Side-chain replacements in a minibinder against a putative restriction endonuclease domain-containing protein

The target is a putative restriction endonuclease domain-containing protein from Chlorobiales.

Target sequence: MKTQVLDTLSDYELERGKPMPNFNHGYIQANLIVSLRQQYGKQFSVVSEVSIPTPTASVTPDVLVFNKRPVNWLEIKPELAEPPILAVEIQSPSQAMETLLEKVKALLEIGVKSVWVIQPALQTVSVFTAFAPPKTFVQGTVSDHTSGIELSLAEIFATE

Starting binder, 64 residues: MRRRRKLSEEEEEEIIEEFRELLKKNDDVNLAAVMFFDRFRRSLTPGAFKRLAERLRELLREFQ

Predicted starting complex, target first:
Amino acid sequence: MKTQVLDTLSDYELERGKPMPNFNHGYIQANLIVSLRQQYGKQFSVVSEVSIPTPTASVTPDVLVFNKRPVNWLEIKPELAEPPILAVEIQSPSQAMETLLEKVKALLEIGVKSVWVIQPALQTVSVFTAFAPPKTFVQGTVSDHTSGIELSLAEIFATE
Amino acid sequence: MRRRRKLSEEEEEEIIEEFRELLKKNDDVNLAAVMFFDRFRRSLTPGAFKRLAERLRELLREFQ
Repeated sequence: MKTQVLDTLSDYELERGKPMPNFNHGYIQANLIVSLRQQYGKQFSVVSEVSIPTPTASVTPDVLVFNKRPVNWLEIKPELAEPPILAVEIQSPSQAMETLLEKVKALLEIGVKSVWVIQPALQTVSVFTAFAPPKTFVQGTVSDHTSGIELSLAEIFATE
Repeated sequence: MRRRRKLSEEEEEEIIEEFRELLKKNDDVNLAAVMFFDRFRRSLTPGAFKRLAERLRELLREFQ
């Protein structure tokens, strides 16, 4: 059993510590990036799939938001002097929510201001911060006081 | 034994009623509902999962 389980992990999963994204995952991720850049692109740098070291493991959030920073395309290994202000994790079907919440804790411990966790099937967005109970949005507008970011759930889950 | 299973009508209704009771109990149930749903992530056939997710999503929005 154990050797067969190890044989099913892809290089992607081992390198990033998360399952392969599927079409729904990618659709939500694209919606987020478009909406965030359109509404906040002058204030924030919005990126995807950047690995962040934590004391327990390297984590690669689906979407990351940094305070606006310059891009230098000639810089082969850009430094991340600061953690992102927001990291977004979209749950994949094979990924246990408890495992994802361990990543949330690790991100908050290194100084990420908030982490959003998205459950695609229920169409929910949960906002986690270090100093308040999490809040889960099921309709209307996600409001994140750590950054001032607000996004409608209709935009996040748009199929148009 | 890692096979996914279907839900009988009786089992599905019991799950829906447990979820409904969860939603009635306190002001801060939305994350608990997400965690409740996650209990079924690996145990159900795709069809059963989809049907359960649709019903739970409708209840969750109805209680808002």

Every structure and every effect on binding described here is predicted by computation rather than measured.

The first variant carries F37Y. Phe37, in the binder's second helix, rests against target Gln119, Ala121 and Leu122. In silico, F37Y should sharply lower affinity, and the starting design remains the current lead. The variant cannot be placed reliably on the target, so its contacts are unknown. Tyrosine adds only a hydroxyl, which suggests that the site lacks the room or a polar partner for it.

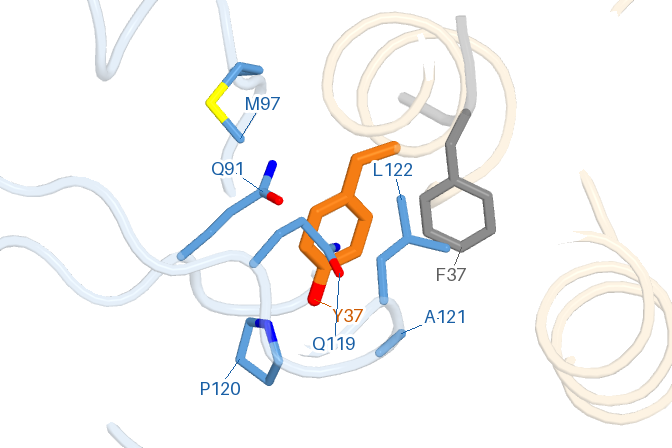
F37Y laid onto the earlier pose near target Gln119, Ala121 and Leu122, with the old side chain gray, the new one orange and target residues blue. The close-ups each come from a single predicted structure, whose polar contacts are dashed; some don't hold up in repeat predictions, and the text doesn't count them.

L31S+M35H changes two residues of the same helix: Leu31, which touches target Phe128 and Pro134, and Met35, which touches target Met97 and Leu101. The prediction classes this pair as strongly affinity-reducing, and it is dropped. No dependable bound arrangement emerges. Polar side chains probably cover this hydrophobic patch poorly, although the effects of the two replacements cannot be separated.

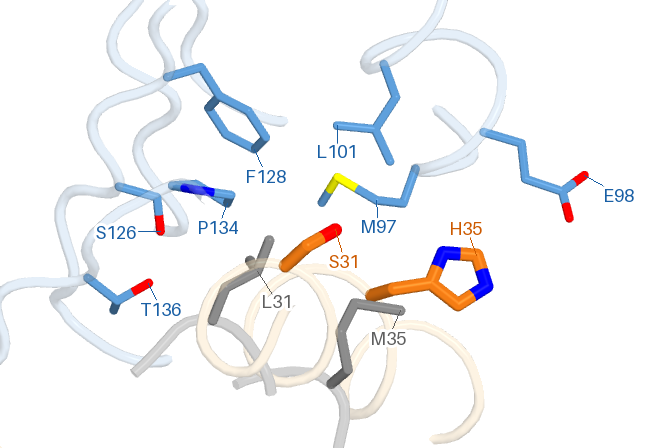
L31S+M35H with target Met97, Leu101, Phe128 and Pro134.

F37D puts a short acid in place of the ring that meets target Gln119, Ala121 and Leu122. Were the binder to take on F37D, the predicted result would be a large loss of binding, so Phe37 stays. The modelled complex is too uncertain to interpret. Aspartate presumably gives up the ring's nonpolar surface and brings a charge that is costly to shield from water.

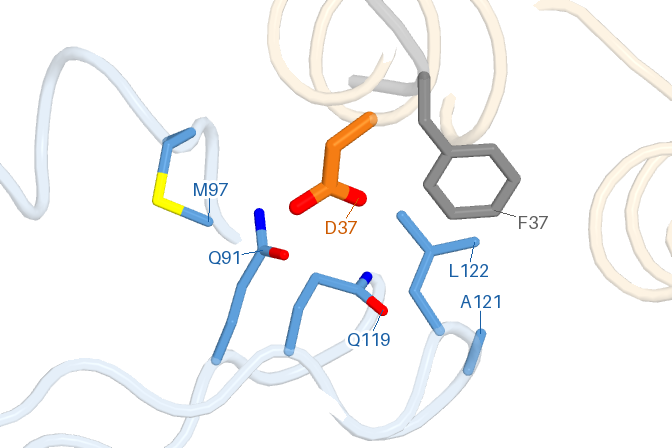
F37D superimposed on the earlier pose, beside target Gln119, Ala121 and Leu122.

R41H replaces binder Arg41, which hydrogen-bonds to the backbone of target Pro93 and Gln95 and lies along Pro93, Gln95 and Ala96. This variant is predicted to bind much less tightly than the current lead and is set aside. His41 keeps only the bond and contact with target Pro93, while binder Phe37 loses target Gln119 and Ala121. Histidine appears too short to span the loop as arginine does, and the disturbance seems to spread to the neighboring site.

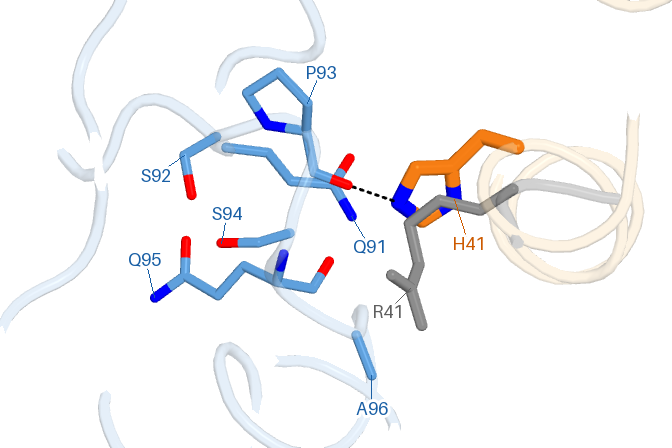
R41H beside the target loop from Gln91 to Ala96.

L31E+R61T alters binder Leu31, which contacts target Phe128 and Pro134, and Arg61 in the binder's third helix, which only grazes target Gln123, Val138 and Gln139. Next to the current lead, the variant is expected to bind far worse, and neither replacement is kept. Its position on the target is unresolved. A charge facing the hydrophobic patch is the more plausible cause, but R61T is not tested alone.

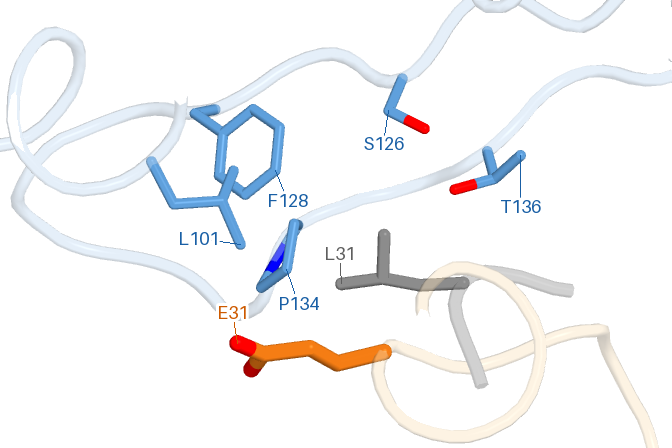
L31E overlaid on the earlier pose, with target Leu101, Phe128 and Pro134.

D38E+L60Y involves the second and third helices. Binder Asp38 hydrogen-bonds to target Gln91 and the backbone of Met97, also resting against Met97, while binder Leu60 touches target Val138. From what the model says, the pair likely diminishes binding greatly, and the current lead stands. No trustworthy contacts are available. The longer acid may overshoot its partners, the tyrosine may crowd its site, or both.

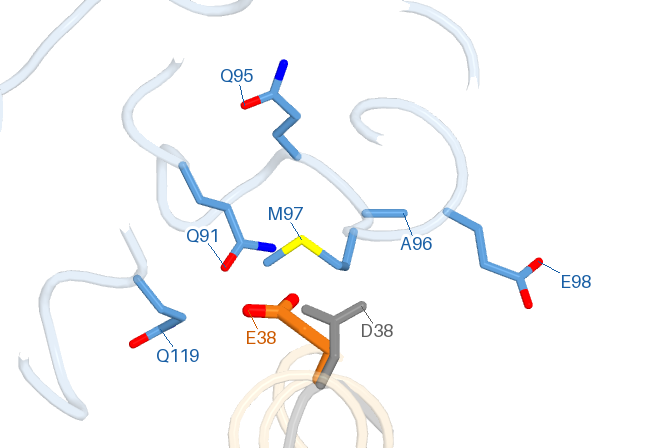
D38E laid onto the earlier pose, with target Gln91, Ala96 and Met97.

L31F exchanges the leucine facing target Phe128 and Pro134 for an aromatic residue. In silico, L31F should raise affinity substantially, and this variant becomes the current lead. Phe31 retains both contacts and also reaches target Leu101 and Ser126, although binder Met35 loses its contact with Leu101. The larger ring probably fills the hydrophobic patch more completely, a reading consistent with the predicted losses for the pairs that put serine or glutamate here.

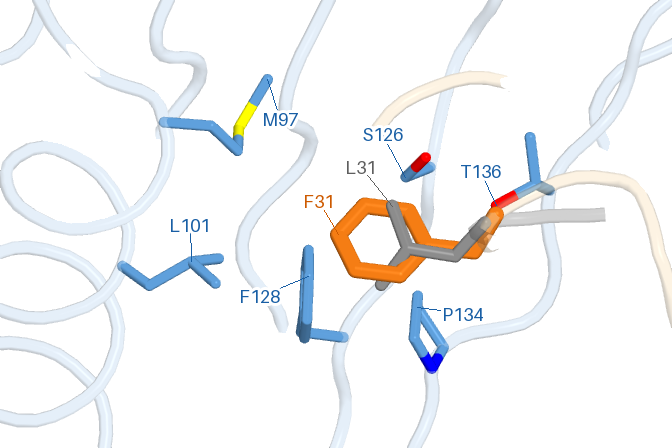
L31F among target Leu101, Ser126, Phe128 and Pro134.

F37Y is next made in the Phe31 background, again altering the ring beside target Gln119, Ala121 and Leu122. Its computed classification is strongly affinity-reducing, and it is not retained. This time the contacts can be read: Tyr37 meets the same target residues. Binder Arg41 gains a hydrogen bond to the target Gln95 backbone but stops lying against Gln95 and Ala96, and binder Phe49 loses target Ala121. Accommodating the hydroxyl may therefore shift the surrounding interface.

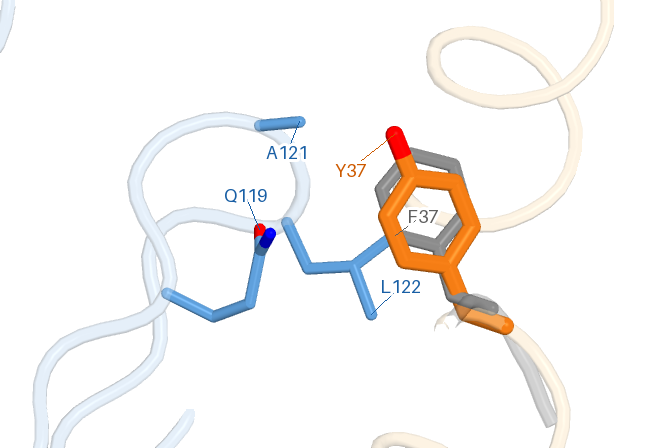
F37Y with target Gln119, Ala121 and Leu122.

P46W places a large ring in the binder's third helix, where Pro46 has no lasting contact with the target. Were the binder to adopt it, the expected result would be essentially no change in binding, so Pro46 remains. Trp46 reaches target Met20 and Pro21, and binder Ala53 now touches target Ala121. The tryptophan's contacts lie outside the main site and may be too exposed to contribute much.

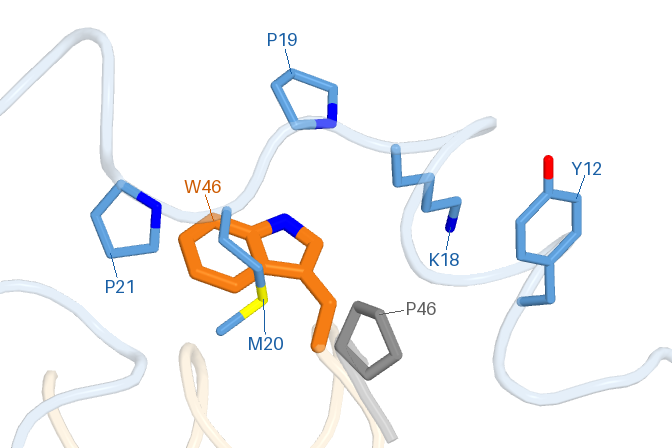
P46W near target Tyr12, Pro19, Met20 and Pro21.

V29A shortens Val29, a binder loop residue just before the second helix that makes no persistent target contact. The variant is predicted to bind more tightly than the current lead and takes its place. Ala29 also stays clear of the target, and binder Arg61 loses a hydrogen bond to the backbone of target Val138. The contacts do not explain the gain; an effect on the binder's own loop is one possibility.

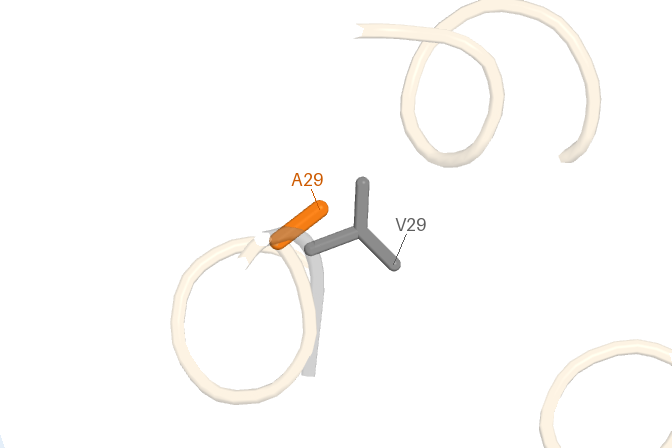
V29A, with no target residue near enough to be drawn.

Q64S changes the binder's C-terminal Gln64, which lies against target Val138 and Gln139. Next to the current lead, the variant is modelled to bind about equally well and is not carried forward. Ser64 trades that packing for a hydrogen bond to Gln139, to which the backbone of binder Arg61 also bonds, and binder Phe31 gains target Met97. These exchanges seem to balance at what is probably a flexible chain end.

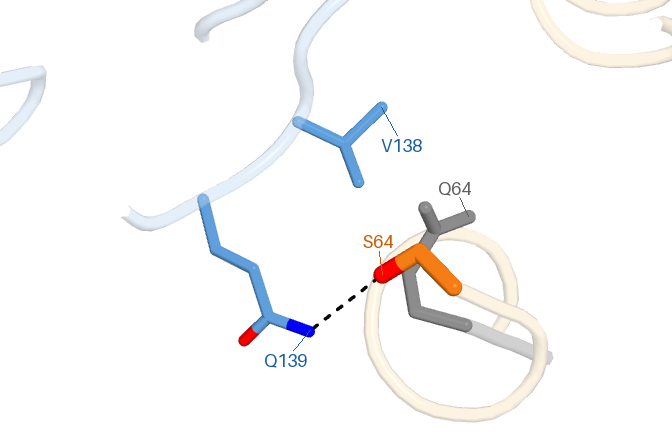
Q64S with target Val138 and Gln139.

R42A trims binder Arg42, which sits in the loop after the second helix and only brushes target Pro93. According to the model, R42A likely has no appreciable effect on binding, and the current lead is unchanged. Ala42 makes no stable target contact. Unlike its neighbor Arg41, this arginine appears to contribute little through its side chain in this background.

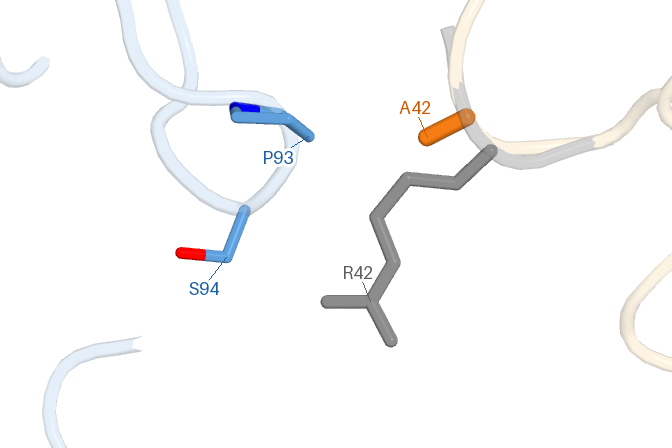
R42A near target Pro93 and Ser94.

L60N+Q64E replaces binder Leu60, on target Val138, and binder Gln64, on target Val138 and Gln139. In silico, the pair should lower affinity markedly, and it is discarded. Asn60 only skims target Thr124 and Val138, whereas Glu64 keeps its contacts and adds a hydrogen bond to Gln139. Binder Arg41 shifts its packing from target Gln95 and Ala96 to Gln91, and binder Arg42 meets target Ser94 and Ala96. Losing leucine's nonpolar contact is a likely cause, though the new charge may contribute.

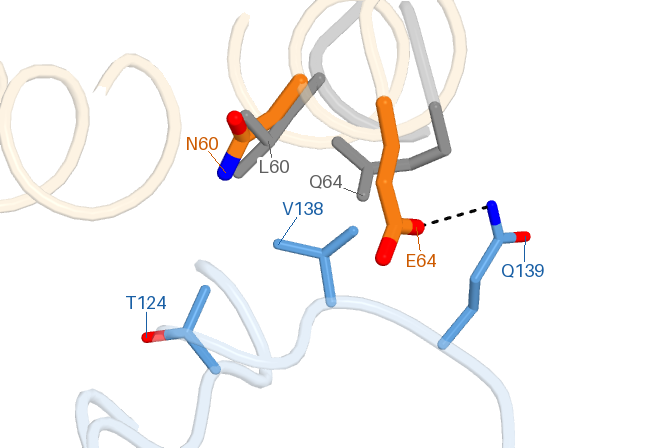
L60N+Q64E with target Thr124, Val138 and Gln139.

Q64N shortens the terminal glutamine that contacts target Val138 and Gln139. The prediction classes it as roughly affinity-neutral, and Gln64 is retained. Asn64 still touches Val138 and bonds to Gln139 through its backbone, while binder Arg61 gains both packing and a backbone hydrogen bond with Gln139. As with serine, the terminus seems to find an alternative arrangement of similar value.

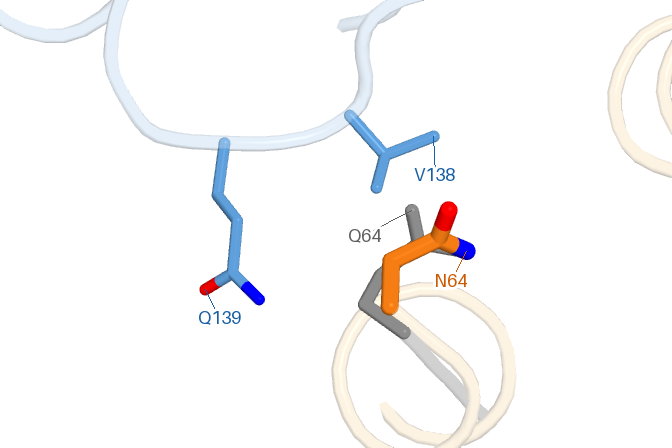
Q64N beside target Val138 and Gln139.

F19L+L56F alters Phe19 in the binder's first helix, which has no sustained target contact, and Leu56 in its third, which scarcely reaches target Leu122. Were the binder to take on both, the predicted result would be improved binding, and this variant becomes the current lead. Phe56 now rests on Leu122, Leu19 stays off the target, and binder Arg41 moves its packing from target Gln95 and Ala96 to Gln91. The ring may cover Leu122 better while Leu19 adjusts the binder's core, but neither replacement can be credited alone.

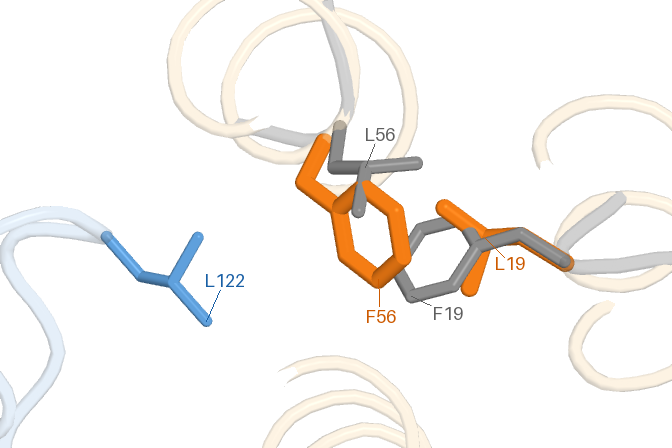
F19L+L56F with target Leu122, the old binder laid onto the new pose.

N30E+R57Y changes two polar contacts. Binder Asn30 bonds to the backbone of target Thr136 and touches Thr136 and Val138; binder Arg57 lies against target Leu122 and Gln123 and bonds to the latter. The variant is computed to bind about as tightly as the current lead and is not adopted. Both new residues keep the packing but lose the hydrogen bonds. New contacts may compensate: binder Arg41 bonds to target Gln91, and binder Arg42 and Leu60 reach target Ala96 and Leu122, respectively.

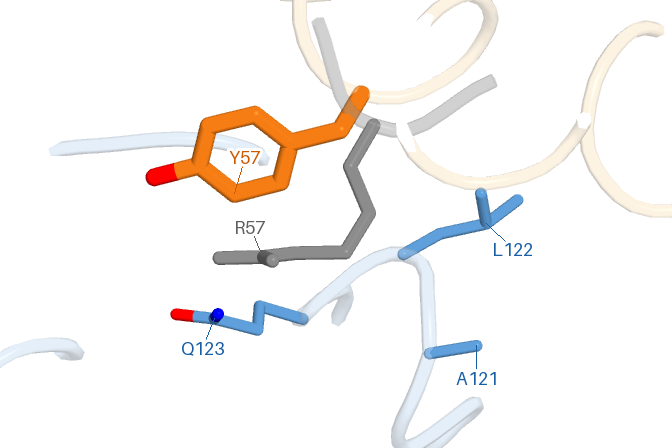
R57Y with target Ala121, Leu122 and Gln123.

V34A+F37I modifies the middle of the binder's second helix, where Val34 contacts target Gln119 and Thr124, and Phe37 contacts target Gln119, Ala121 and Leu122. Next to the current lead, the variant is predicted to bind far worse and is dropped. Ala34 touches target Met97 instead, and Ile37 misses Ala121. Binder Asn30 loses its bond to target Thr136 and its contact with Val138, and binder Phe31 loses target Leu101. Together the smaller side chains probably underfill the center and let the helix shift.

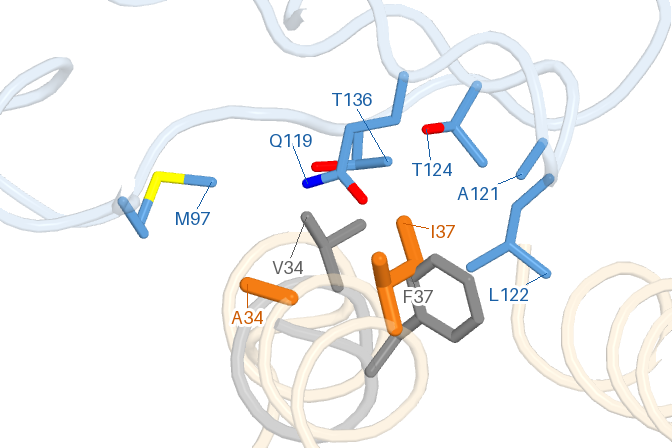
V34A+F37I among target Met97, Gln119, Ala121, Leu122 and Thr124.

T45V replaces Thr45, a binder loop residue without a consistent partner on the target. From what the model says, T45V likely leaves binding about the same, and threonine is kept. Val45 finds no regular partner either, so exchanging a hydroxyl for a methyl group here probably matters little to the interface.

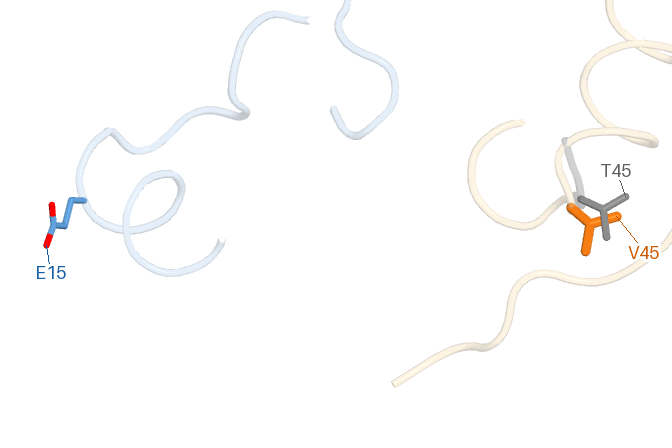
T45V with target Glu15.

D27P introduces proline at binder Asp27, in the loop before the second helix and without lasting target contact. In silico, D27P should not appreciably alter affinity, and the current lead stands. Pro27 remains off the target, while binder Arg41 returns its packing from target Gln91 to Gln95 and Ala96. The loop apparently tolerates proline, and these Arg41 shifts accompany too wide a range of outcomes to be informative alone.

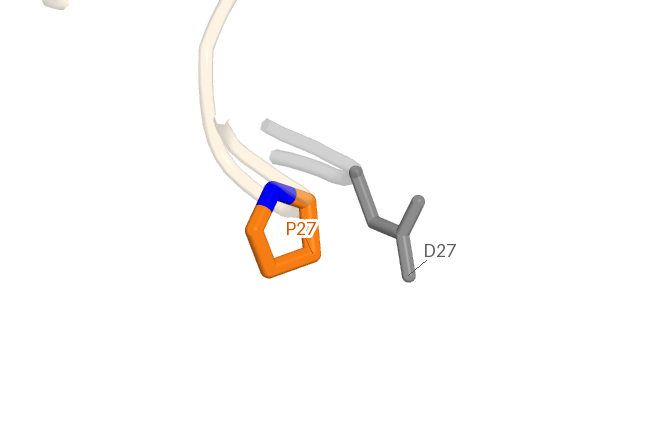
D27P, with no target residue within drawing distance.

The best design overall carries F19L+V29A+L31F+L56F. It is predicted to bind far better than the starting design, and its interface is modelled with confidence.

Final sequence: MRRRRKLSEEEEEEIIEELRELLKKNDDANFAAVMFFDRFRRSLTPGAFKRLAERFRELLREFQ

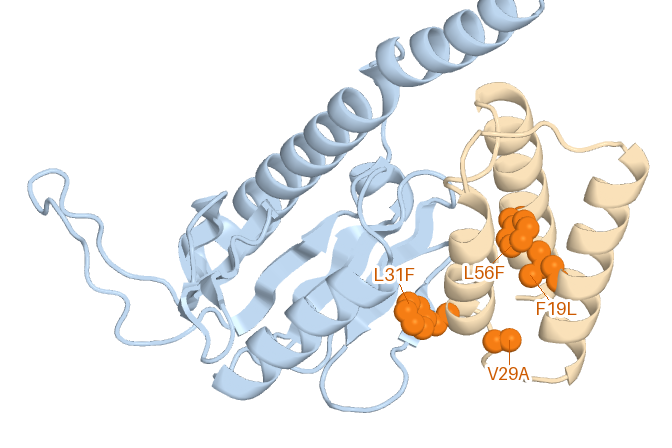
The whole final complex, with the target pale blue, the binder pale orange and the side chains that differ from the start as orange spheres.

The predictions favor a binder whose second helix presents a well-filled nonpolar face. Phenylalanine is the preferred residue tried at binder position 31, against target Leu101, Ser126, Phe128 and Pro134, and at position 37, against target Gln119, Ala121 and Leu122. Binder Val34 and Met35 complete this face. Beside it, the short acid of binder Asp38 and the long side chain of Arg41 form hydrogen bonds along the target stretch from Gln91 to Met97. On the third helix, hydrophobic Phe56 and Leu60 cover target Leu122 and Val138, respectively. The evidence for binder positions 34, 35, 38, 56 and 60 comes only from paired replacements, with Phe56 accompanied by Leu19. Alanine is favored over valine at binder position 29 without a direct contact.

The predictions disfavor tyrosine or aspartate at binder position 37 and histidine at 41, as well as combinations that make positions 31, 35 or 60 polar, shrink 34 and 37, or enlarge 38 and 60. The single replacements tried at binder positions 27, 42, 45, 46 and 64, and the pair at 30 and 57, leave predicted binding about unchanged. For this target, close nonpolar fit at the center of the site appears to count for more than added contacts at its edge.